# An antibody Fv against the BlaR1 sensor-transducer

The surface this antibody covers on BlaR1, a beta-lactamase regulatory sensor-transducer from Bacillales, consists of neighboring beta strands and two polar loops. The heavy chain (HC) lies across both loops and reaches onto the strands, while the light chain (LC) gathers around an exposed tyrosine. All structures and effects described here come from computational prediction, and no binding has been measured.

Target sequence: MIKKNEKYELYGKTGTGIVNGKYNNGWFVGYVITNHDKYYFATHLSDGNPSGKNAELISEKILKEMGVLNGQ

Starting Fv: VH: DVQLVESGGGLVQPGGSRKLSCAASGFTFSDYRMHWVRQAPEKGLEWVAYIGKGSGNKYYADTVKGRFTISRDNPKNTLFLQMTSLRSEDTAMYYCAREAYDEDVMALSMDVWGAGTTVTVSS VL: DIQLTQSPASLAVSLGQRVTISCRASESVTIFGMHHLQWYQQKPGQPPKLLIYAASRLESGVPARFSGSGSGTDFSLNIHPVEEDDIAMYFCQQNFKPPYTFGGGTKLEIK

Predicted complex (target, then binder):
């Protein structure tokens, strides 16, 4: 489990691909359990700063913007 | 030893109420999601409800929604099922179960079960 | 809701034989290579016991003669060789999405 509160529990794994000492791709795969449903997601980055950590942060931002992490 | 012990079952009239308890020992209770599962006599298993590590993360089967309330008291290592408006169809052995997480495969499963407590709804 | 259909409903076999129990889901319980399907054993007068999770992962302490396989909507529990201790009901269960339904069960007996 990566994060929890009273409204949700977030589970997942990250991965970072490194080629020639540079980040090449990042991914985050997981699911979130809420009072309403279980939501599955996968995020892949191949541009900018494509690390698994950044894929996780972006996924959490998107879930928050969608209202999933607010128990709605 | 990891252990779950249910209690509070018994004979109850239709329309009555009953509160089941599940006492946990041998593990950090607040770190685990918990479930209630029931089994009517000579029948299969029916999932009833879960509660997350935080007491507000809950979900119920449609057959009990609005009549049953799952809750937990983490300081007392106890899971509860408050049952109201009981029907003959609610007659069953009630099990509590702990949900474990395998991080290697990101998998959840009910790895520890209690021995159950019987609720009989009869006039 | 995801319905799980087990087959056969019951069977009786001789000691040492192979048993295959089927579980079919009304919709896929697999996503991103994650299989949200468990198998439980319930011996007479006992609570259920976890055998297999994530379709094929053997729970600690479960004998290697139990195995699981499958993907999507079709899953199997295999027991080989069958021993007398395996007399039980067997249930599949999905936790892909709530409600976390069980299959109807399969009764295994020894001839």
């Amino acid at each position: 489990m990566i994060k929890k509160n009273e409204k949700y529990e977030l589970y997942g794994k990250t991965g970072t691909g490194i080629v020639n000492g540079k980040y090449n791709n990042g991914w985050f795969v997981g699911y979130v359990i809420t009072n309403h449903d279980k939501y599955y997601f996968a995020t892949h980055l191949s541009d900018g700063n494509p690390s698994g950590k950044n894929a996780e942060l972006i996924s959490e931002k998107i879930l928050k913007e969608m209202g999933v992490l607010n128990g709605q | 030893d990891v252990q779950l012990v249910e209690s509070g079952g018994g004979l109850v009239q239709p329309g009555g109420s009953r509160k089941l308890s599940c006492a946990a020992s041998g593990f950090t209770f607040s770190d685990y999601r918990m479930h209630w599962v029931r089994q009517a006599p000579e029948k299969g298993l029916e999932w009833v409800a879960y509660i997350g590590k935080g007491s507000g993360n809950k979900y119920y089967a449609d057959t009990v929604k609005g009549r049953f309330t799952i809750s937990r008291d983490n300081p007392k290592n106890t899971l509860f099922l408050q049952m109201t408006s009981l029907r003959s169809e609610d007659t069953a052995m009630y099990y509590c179960a702990r949900e474990a997480y395998d991080e290697d495969v990101m998998a959840l499963s009910m790895d520890v079960w209690g021995a159950g407590t019987t609720v009989t709804v009869s006039s | 809701d995801i319905q799980l259909t087990q087959s056969p409903a019951s069977l009786a076999v001789s000691l040492g034989q192979r048993v295959t129990i089927s579980c079919r889901a009304s919709e896929s319980v697999t996503i991103f290579g994650m299989h949200h399907l468990q198998w439980y054993q319930q011996k007479p007068g006992q609570p259920p016991k976890l055998l297999i999770y994530a379709a094929s992962r053997l729970e600690s302490g479960v004998p290697a003669r139990f195995s699981g396989s499958g993907s999507g909507t079709d899953f199997s529990l295999n027991i080989h060789p069958v021993e007398e201790d395996d007399i039980a009901m067997y249930f599949c269960q999905q936790n892909f999405k709530p409600p976390y339904t069980f299959g109807g069960g399969t009764k295994l007996e020894i001839k």

Numbering runs sequentially along each chain, without an antibody numbering scheme. Binder residues carry HC or LC, and all others belong to the target. Each mutant is built on and compared with the incumbent, the best design up to that point.

## The polar loops and the strands beside them

The first mutant combines HC glycine 56 to glutamine with LC asparagine 95 to alanine, and it appears in the model to impair binding. The glycine backbone hydrogen-bonds to target Glu6 and Asn35, whereas glutamine only rests against Glu6. HC Asn57 and HC Lys58 also lose their bonds to Asn35. LC Ala95 keeps the backbone bond to Lys38, so a disturbed HC loop is the likelier cause, though the pair is not separated.

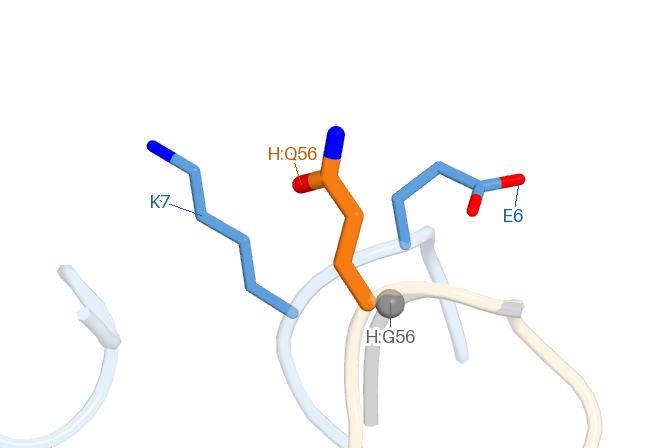
HC glycine 56 to glutamine beside target Glu6 and Lys7, with the old side chain gray, the new one orange and target residues blue. In every panel, a dashed line is a polar contact in that particular model; the text follows the consensus of the predictions, so the two can differ.

If LC lysine 97 were changed to arginine, binding would probably be about the same. Lysine only grazes target Asp37, and arginine grazes Asp37 and Lys38. The swap keeps the positive charge at a peripheral position.

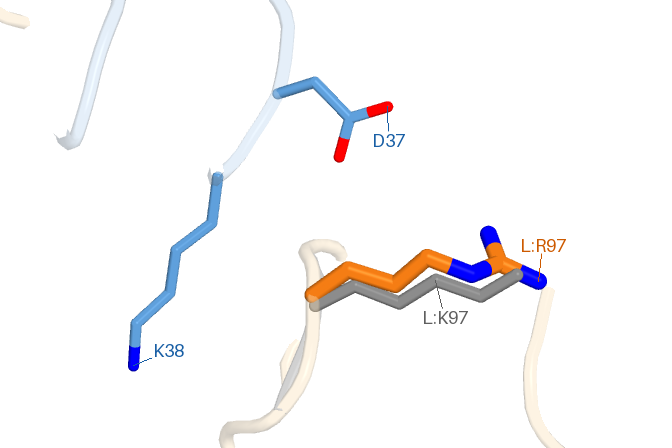
LC lysine 97 to arginine near target Asp37 and Lys38.

The mutant with HC arginine 33 to lysine, HC tyrosine 101 to leucine, LC histidine 36 to isoleucine and LC tyrosine 100 to tryptophan is predicted to be a far weaker binder. In the incumbent, HC Arg33 forms a salt bridge with target Glu9, HC Tyr101 packs against Tyr11, LC His36 meets Tyr40, and LC Tyr100 brushes Lys38. The mutant has no reliable placement on the target, so its contacts cannot point to a culprit.

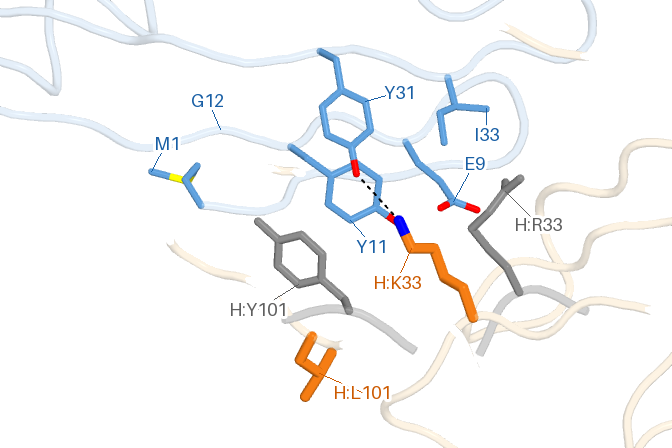
HC arginine 33 to lysine and HC tyrosine 101 to leucine, with target Glu9, Tyr11, Tyr31 and Ile33.

Combining HC arginine 33 to tyrosine, HC asparagine 57 to arginine, LC phenylalanine 32 to tyrosine and LC methionine 34 to isoleucine sharply reduces predicted affinity. Again no dependable complex emerges. The mutations remove the charge paired with Glu9, replace a compact hydrogen-bonding residue between the loops, and alter two side chains lying against Tyr40. Any of these could contribute.

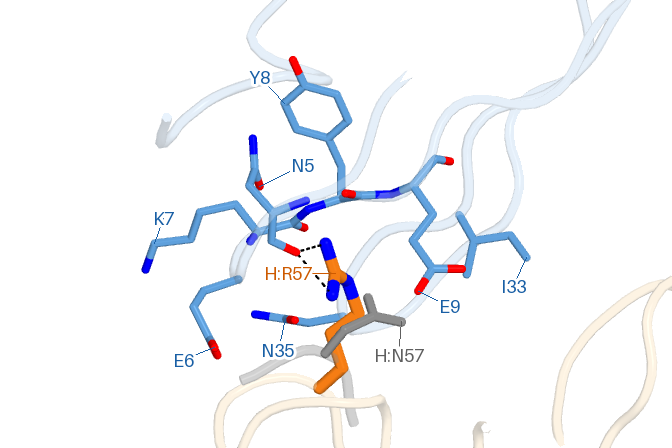
HC asparagine 57 to arginine among target Glu6, Lys7, Ile33 and Asn35.

HC aspartate 104 to serine appears to leave modeled binding essentially unaffected. This position bonds to target Lys13 through its backbone, which serine does equally well. The acidic side chain seems dispensable, even though neighboring HC Glu103 loses its own bond to Lys13.

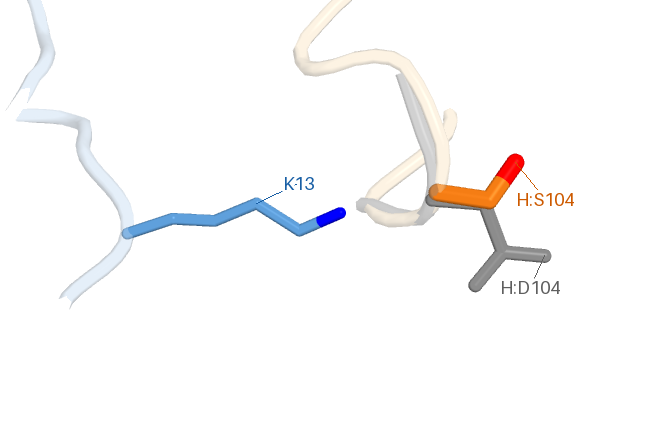
HC aspartate 104 to serine beside target Lys13.

## The Thr34 to Lys38 loop and its flanking tyrosines

With LC proline 98 changed to glutamine, binding would probably improve. Proline hardly reaches Asp37 and Lys38. Glutamine packs against Asp37 and hydrogen-bonds to the target backbone at Thr34 and Lys38, while LC Met34 gains contact with Tyr31. A flexible amide plausibly suits the exposed backbone of this loop, to which proline can donate no hydrogen bond. This mutant becomes the incumbent.

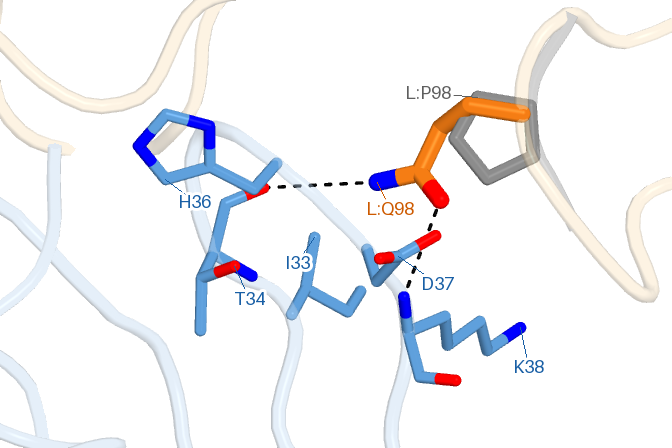
LC proline 98 to glutamine along target Thr34, His36, Asp37 and Lys38.

The mutant pairing HC tyrosine 50 to phenylalanine with LC histidine 36 to phenylalanine is a stronger predicted binder than the incumbent. HC Phe50 stays against target Ile33 but gives up the hydroxyl bond to the Thr34 backbone, which LC Gln98 still engages. LC Phe36 contacts both Tyr31 and Tyr40, where histidine reaches only Tyr40. LC Gln98 also trades its bond at Lys38 for one at target His36. Broader nonpolar packing may explain the gain, but neither mutation is tested alone. Both are carried forward.

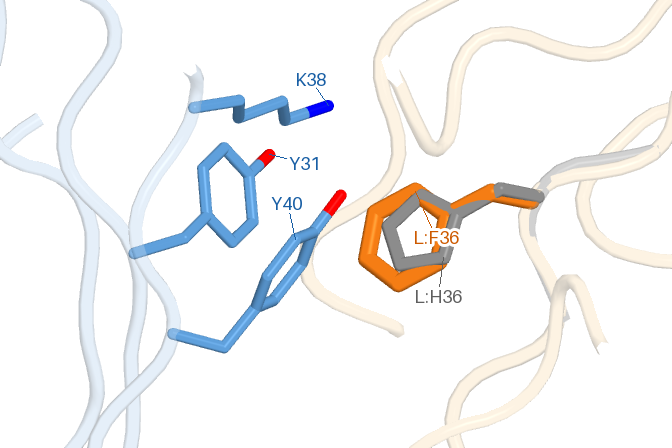
LC histidine 36 to phenylalanine with target Tyr31, Lys38 and Tyr40.

LC histidine 35 to lysine with LC asparagine 95 to aspartate is predicted to be affinity-neutral. LC position 35 makes no lasting target contact in either form. Aspartate keeps the backbone bond to Lys38 and adds a salt bridge, but such exposed pairs often repay little beyond the cost of shedding water. The incumbent stays.

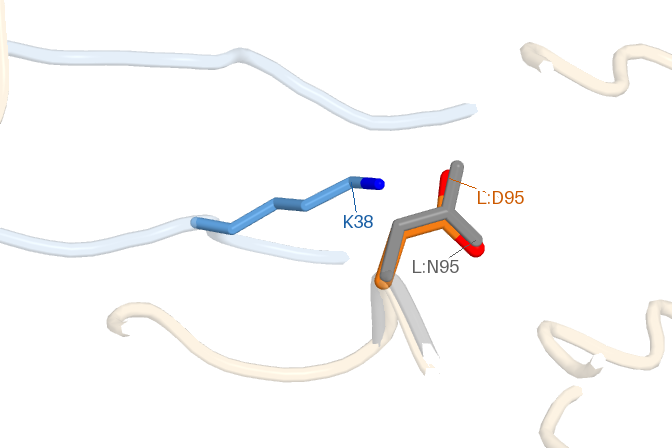
LC asparagine 95 to aspartate facing target Lys38.

## The HC loops and the strand face

Modeled next is HC glycine 56 to serine with HC leucine 108 to aspartate, which appears to impair binding severely. Serine still reaches Glu6 and Asn35, although its side chain now bonds to Glu6 in place of its backbone. Leucine packs against Tyr11 and Tyr31, whereas aspartate offers only a hydrogen bond to Tyr31, and HC Met106 loses its bond to that tyrosine. Putting a charge on this aromatic patch is a plausible cause, but the serine may share the blame.

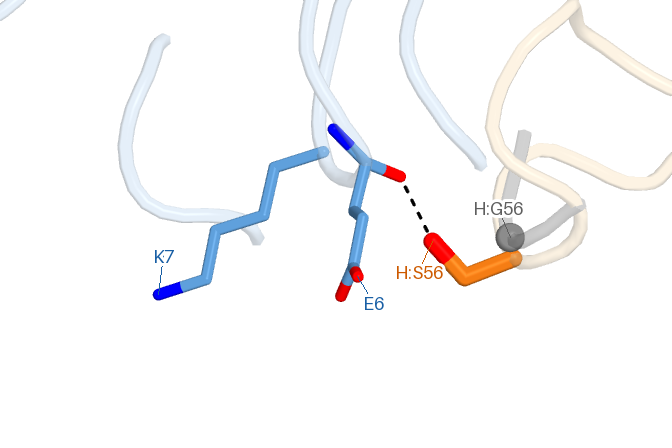
HC glycine 56 to serine beside target Glu6 and Lys7.

If HC lysine 53 became phenylalanine and LC glutamine 98 became tyrosine, binding would probably change little. Phenylalanine keeps the packing against target Met1, Lys4 and Glu9 but loses the backbone bond to Glu9, and nearby HC bonds to Asn35 rearrange. Tyrosine keeps the bond to Thr34 and lies along target His36, Asp37 and Lys38.

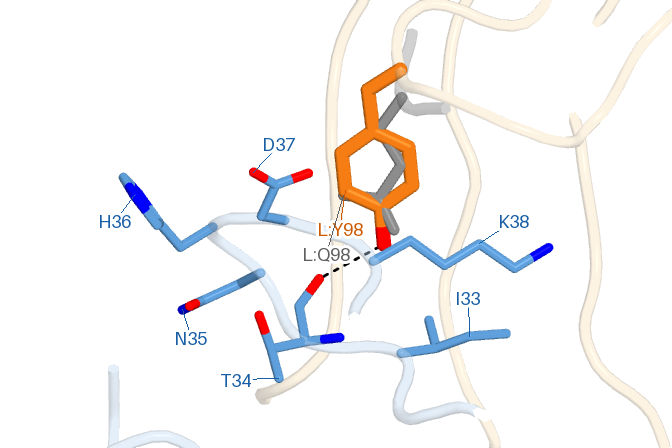
LC glutamine 98 to tyrosine along the target loop from Thr34 to Lys38.

The single mutant HC tyrosine 101 to leucine is predicted to bind far more weakly than the incumbent. Tyrosine packs against target Tyr11, and with leucine the complex can no longer be placed with confidence. Hydrophobicity alone seems insufficient here, suggesting a need for the ring or its hydroxyl. This mutation could also account for the earlier four-mutation loss that includes it.

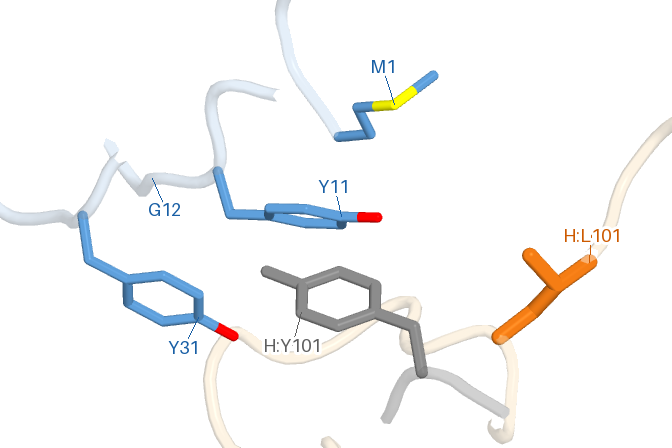
HC tyrosine 101 to leucine laid onto the earlier design's pose, near target Met1, Tyr11, Gly12 and Tyr31.

HC tyrosine 101 to glutamine with HC alanine 107 to tryptophan greatly reduces predicted affinity. No trustworthy pose is found. Glutamine, like leucine, removes the ring that meets Tyr11. Tryptophan adds bulk where alanine just brushes Tyr31, but its effect cannot be separated.

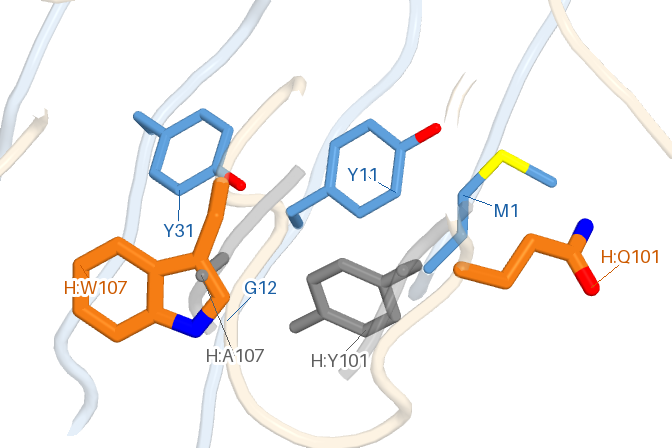
HC tyrosine 101 to glutamine and HC alanine 107 to tryptophan laid onto the earlier design's pose, near target Tyr11, Gly12 and Tyr31.

## The loop around Asn35 and the Glu9 edge

LC glutamine 98 to tyrosine, modeled alone, appears to leave binding about where it is. Tyrosine retains the bond to the Thr34 backbone and exchanges the bond at target His36 for wider packing. Either side chain seems able to serve as a hydrogen-bond donor here, and the incumbent keeps glutamine.

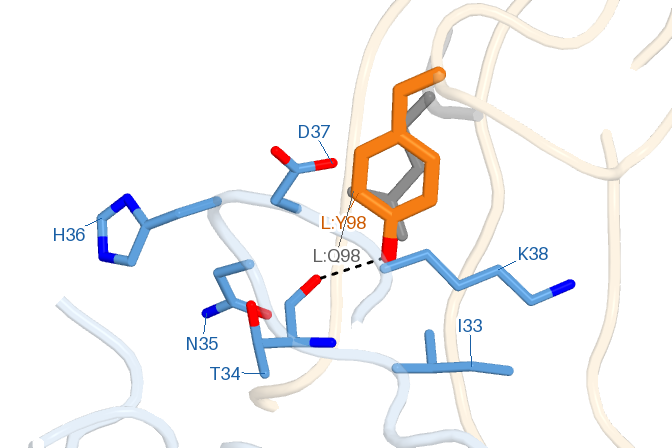
LC glutamine 98 to tyrosine with target Thr34, His36, Asp37 and Lys38.

Together, HC phenylalanine 50 to tyrosine, HC asparagine 57 to arginine, HC tyrosine 59 to serine and LC phenylalanine 32 to aspartate would probably compromise binding badly. The model settles on no credible pose. The mutant replaces the asparagine linking the loops, removes the ring against target Asn35 and His36, and puts a charge where phenylalanine covers Val29, Tyr40, Phe41 and Ala42. Tyrosine at HC 50 is compatible with earlier complexes, so suspicion falls mainly on the other three.

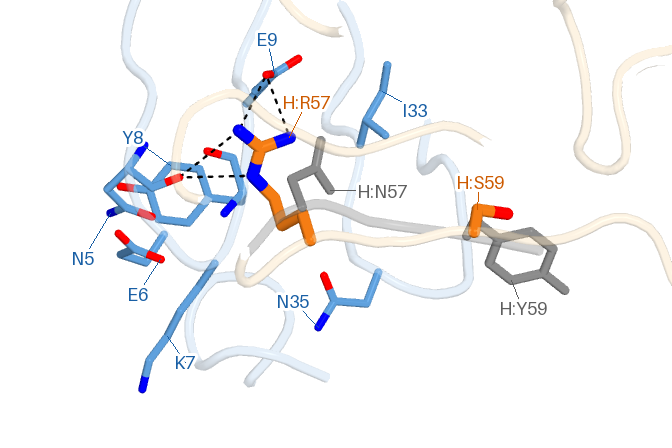
HC asparagine 57 to arginine and HC tyrosine 59 to serine near target Glu6, Lys7, Ile33 and Asn35.

The mutant with HC lysine 53 to alanine, HC alanine 100 to serine, LC histidine 35 to lysine and LC asparagine 95 to aspartate is a stronger predicted binder. HC Ala53 sheds the packing against Met1, Lys4 and Glu9 but keeps the backbone bond to Glu9, and HC Asp31 gains a backbone bond to Lys4. LC Asp95 again pairs with Lys38, while HC 100 and LC 35 make no steady target contact. The LC pair is neutral by itself, which points to the HC mutations or the combination. Removing a positive charge beside target Lys4 may help, although phenylalanine there brings no gain. All four are kept.

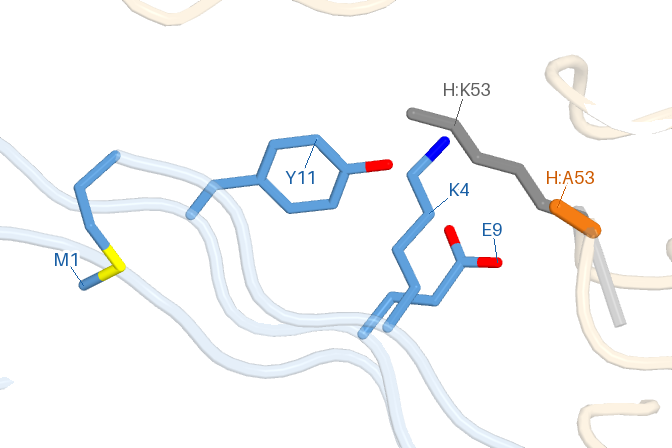
HC lysine 53 to alanine beside target Met1, Lys4, Glu9 and Tyr11.

## The complete interface

This last mutant is the best design overall, with a confidently modeled interface and far better predicted binding than the start. It carries HC Phe50, HC Ala53, HC Ser100, LC Lys35, LC Phe36, LC Asp95 and LC Gln98.

Final Fv: VH: DVQLVESGGGLVQPGGSRKLSCAASGFTFSDYRMHWVRQAPEKGLEWVAFIGAGSGNKYYADTVKGRFTISRDNPKNTLFLQMTSLRSEDTAMYYCARESYDEDVMALSMDVWGAGTTVTVSS VL: DIQLTQSPASLAVSLGQRVTISCRASESVTIFGMKFLQWYQQKPGQPPKLLIYAASRLESGVPARFSGSGSGTDFSLNIHPVEEDDIAMYFCQQDFKQPYTFGGGTKLEIK

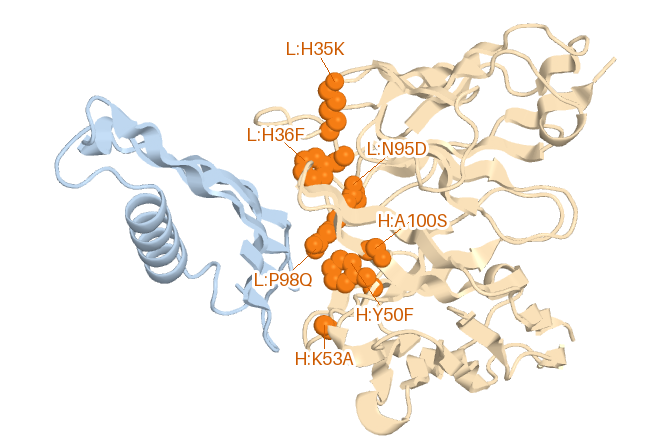
The final complex, with the target pale blue, the binder pale orange and side chains that differ from the start as orange spheres.

On the strands, the predictions favor aromatic and nonpolar cover. The clearest case is HC Tyr101 against target Tyr11. Evidence from combined mutations also favors HC Leu108 on Tyr11 and Tyr31, LC Phe32 and LC Phe36 around Tyr40, and HC Phe50 on Ile33, with HC Arg33 paired to Glu9.

At the loops, they favor close hydrogen bonding: glycine and asparagine at HC 56 and 57 for Glu6 and Asn35, and a donor such as glutamine or tyrosine at LC 98 for the Thr34 backbone. LC 97 and HC 104 tolerate the substitutions tried, and a salt bridge to Lys38 adds little alone. The changes to avoid are loss of the HC 101 tyrosine and, less certainly, acidic residues at HC 108 or LC 32 and larger side chains at HC 56 or 57.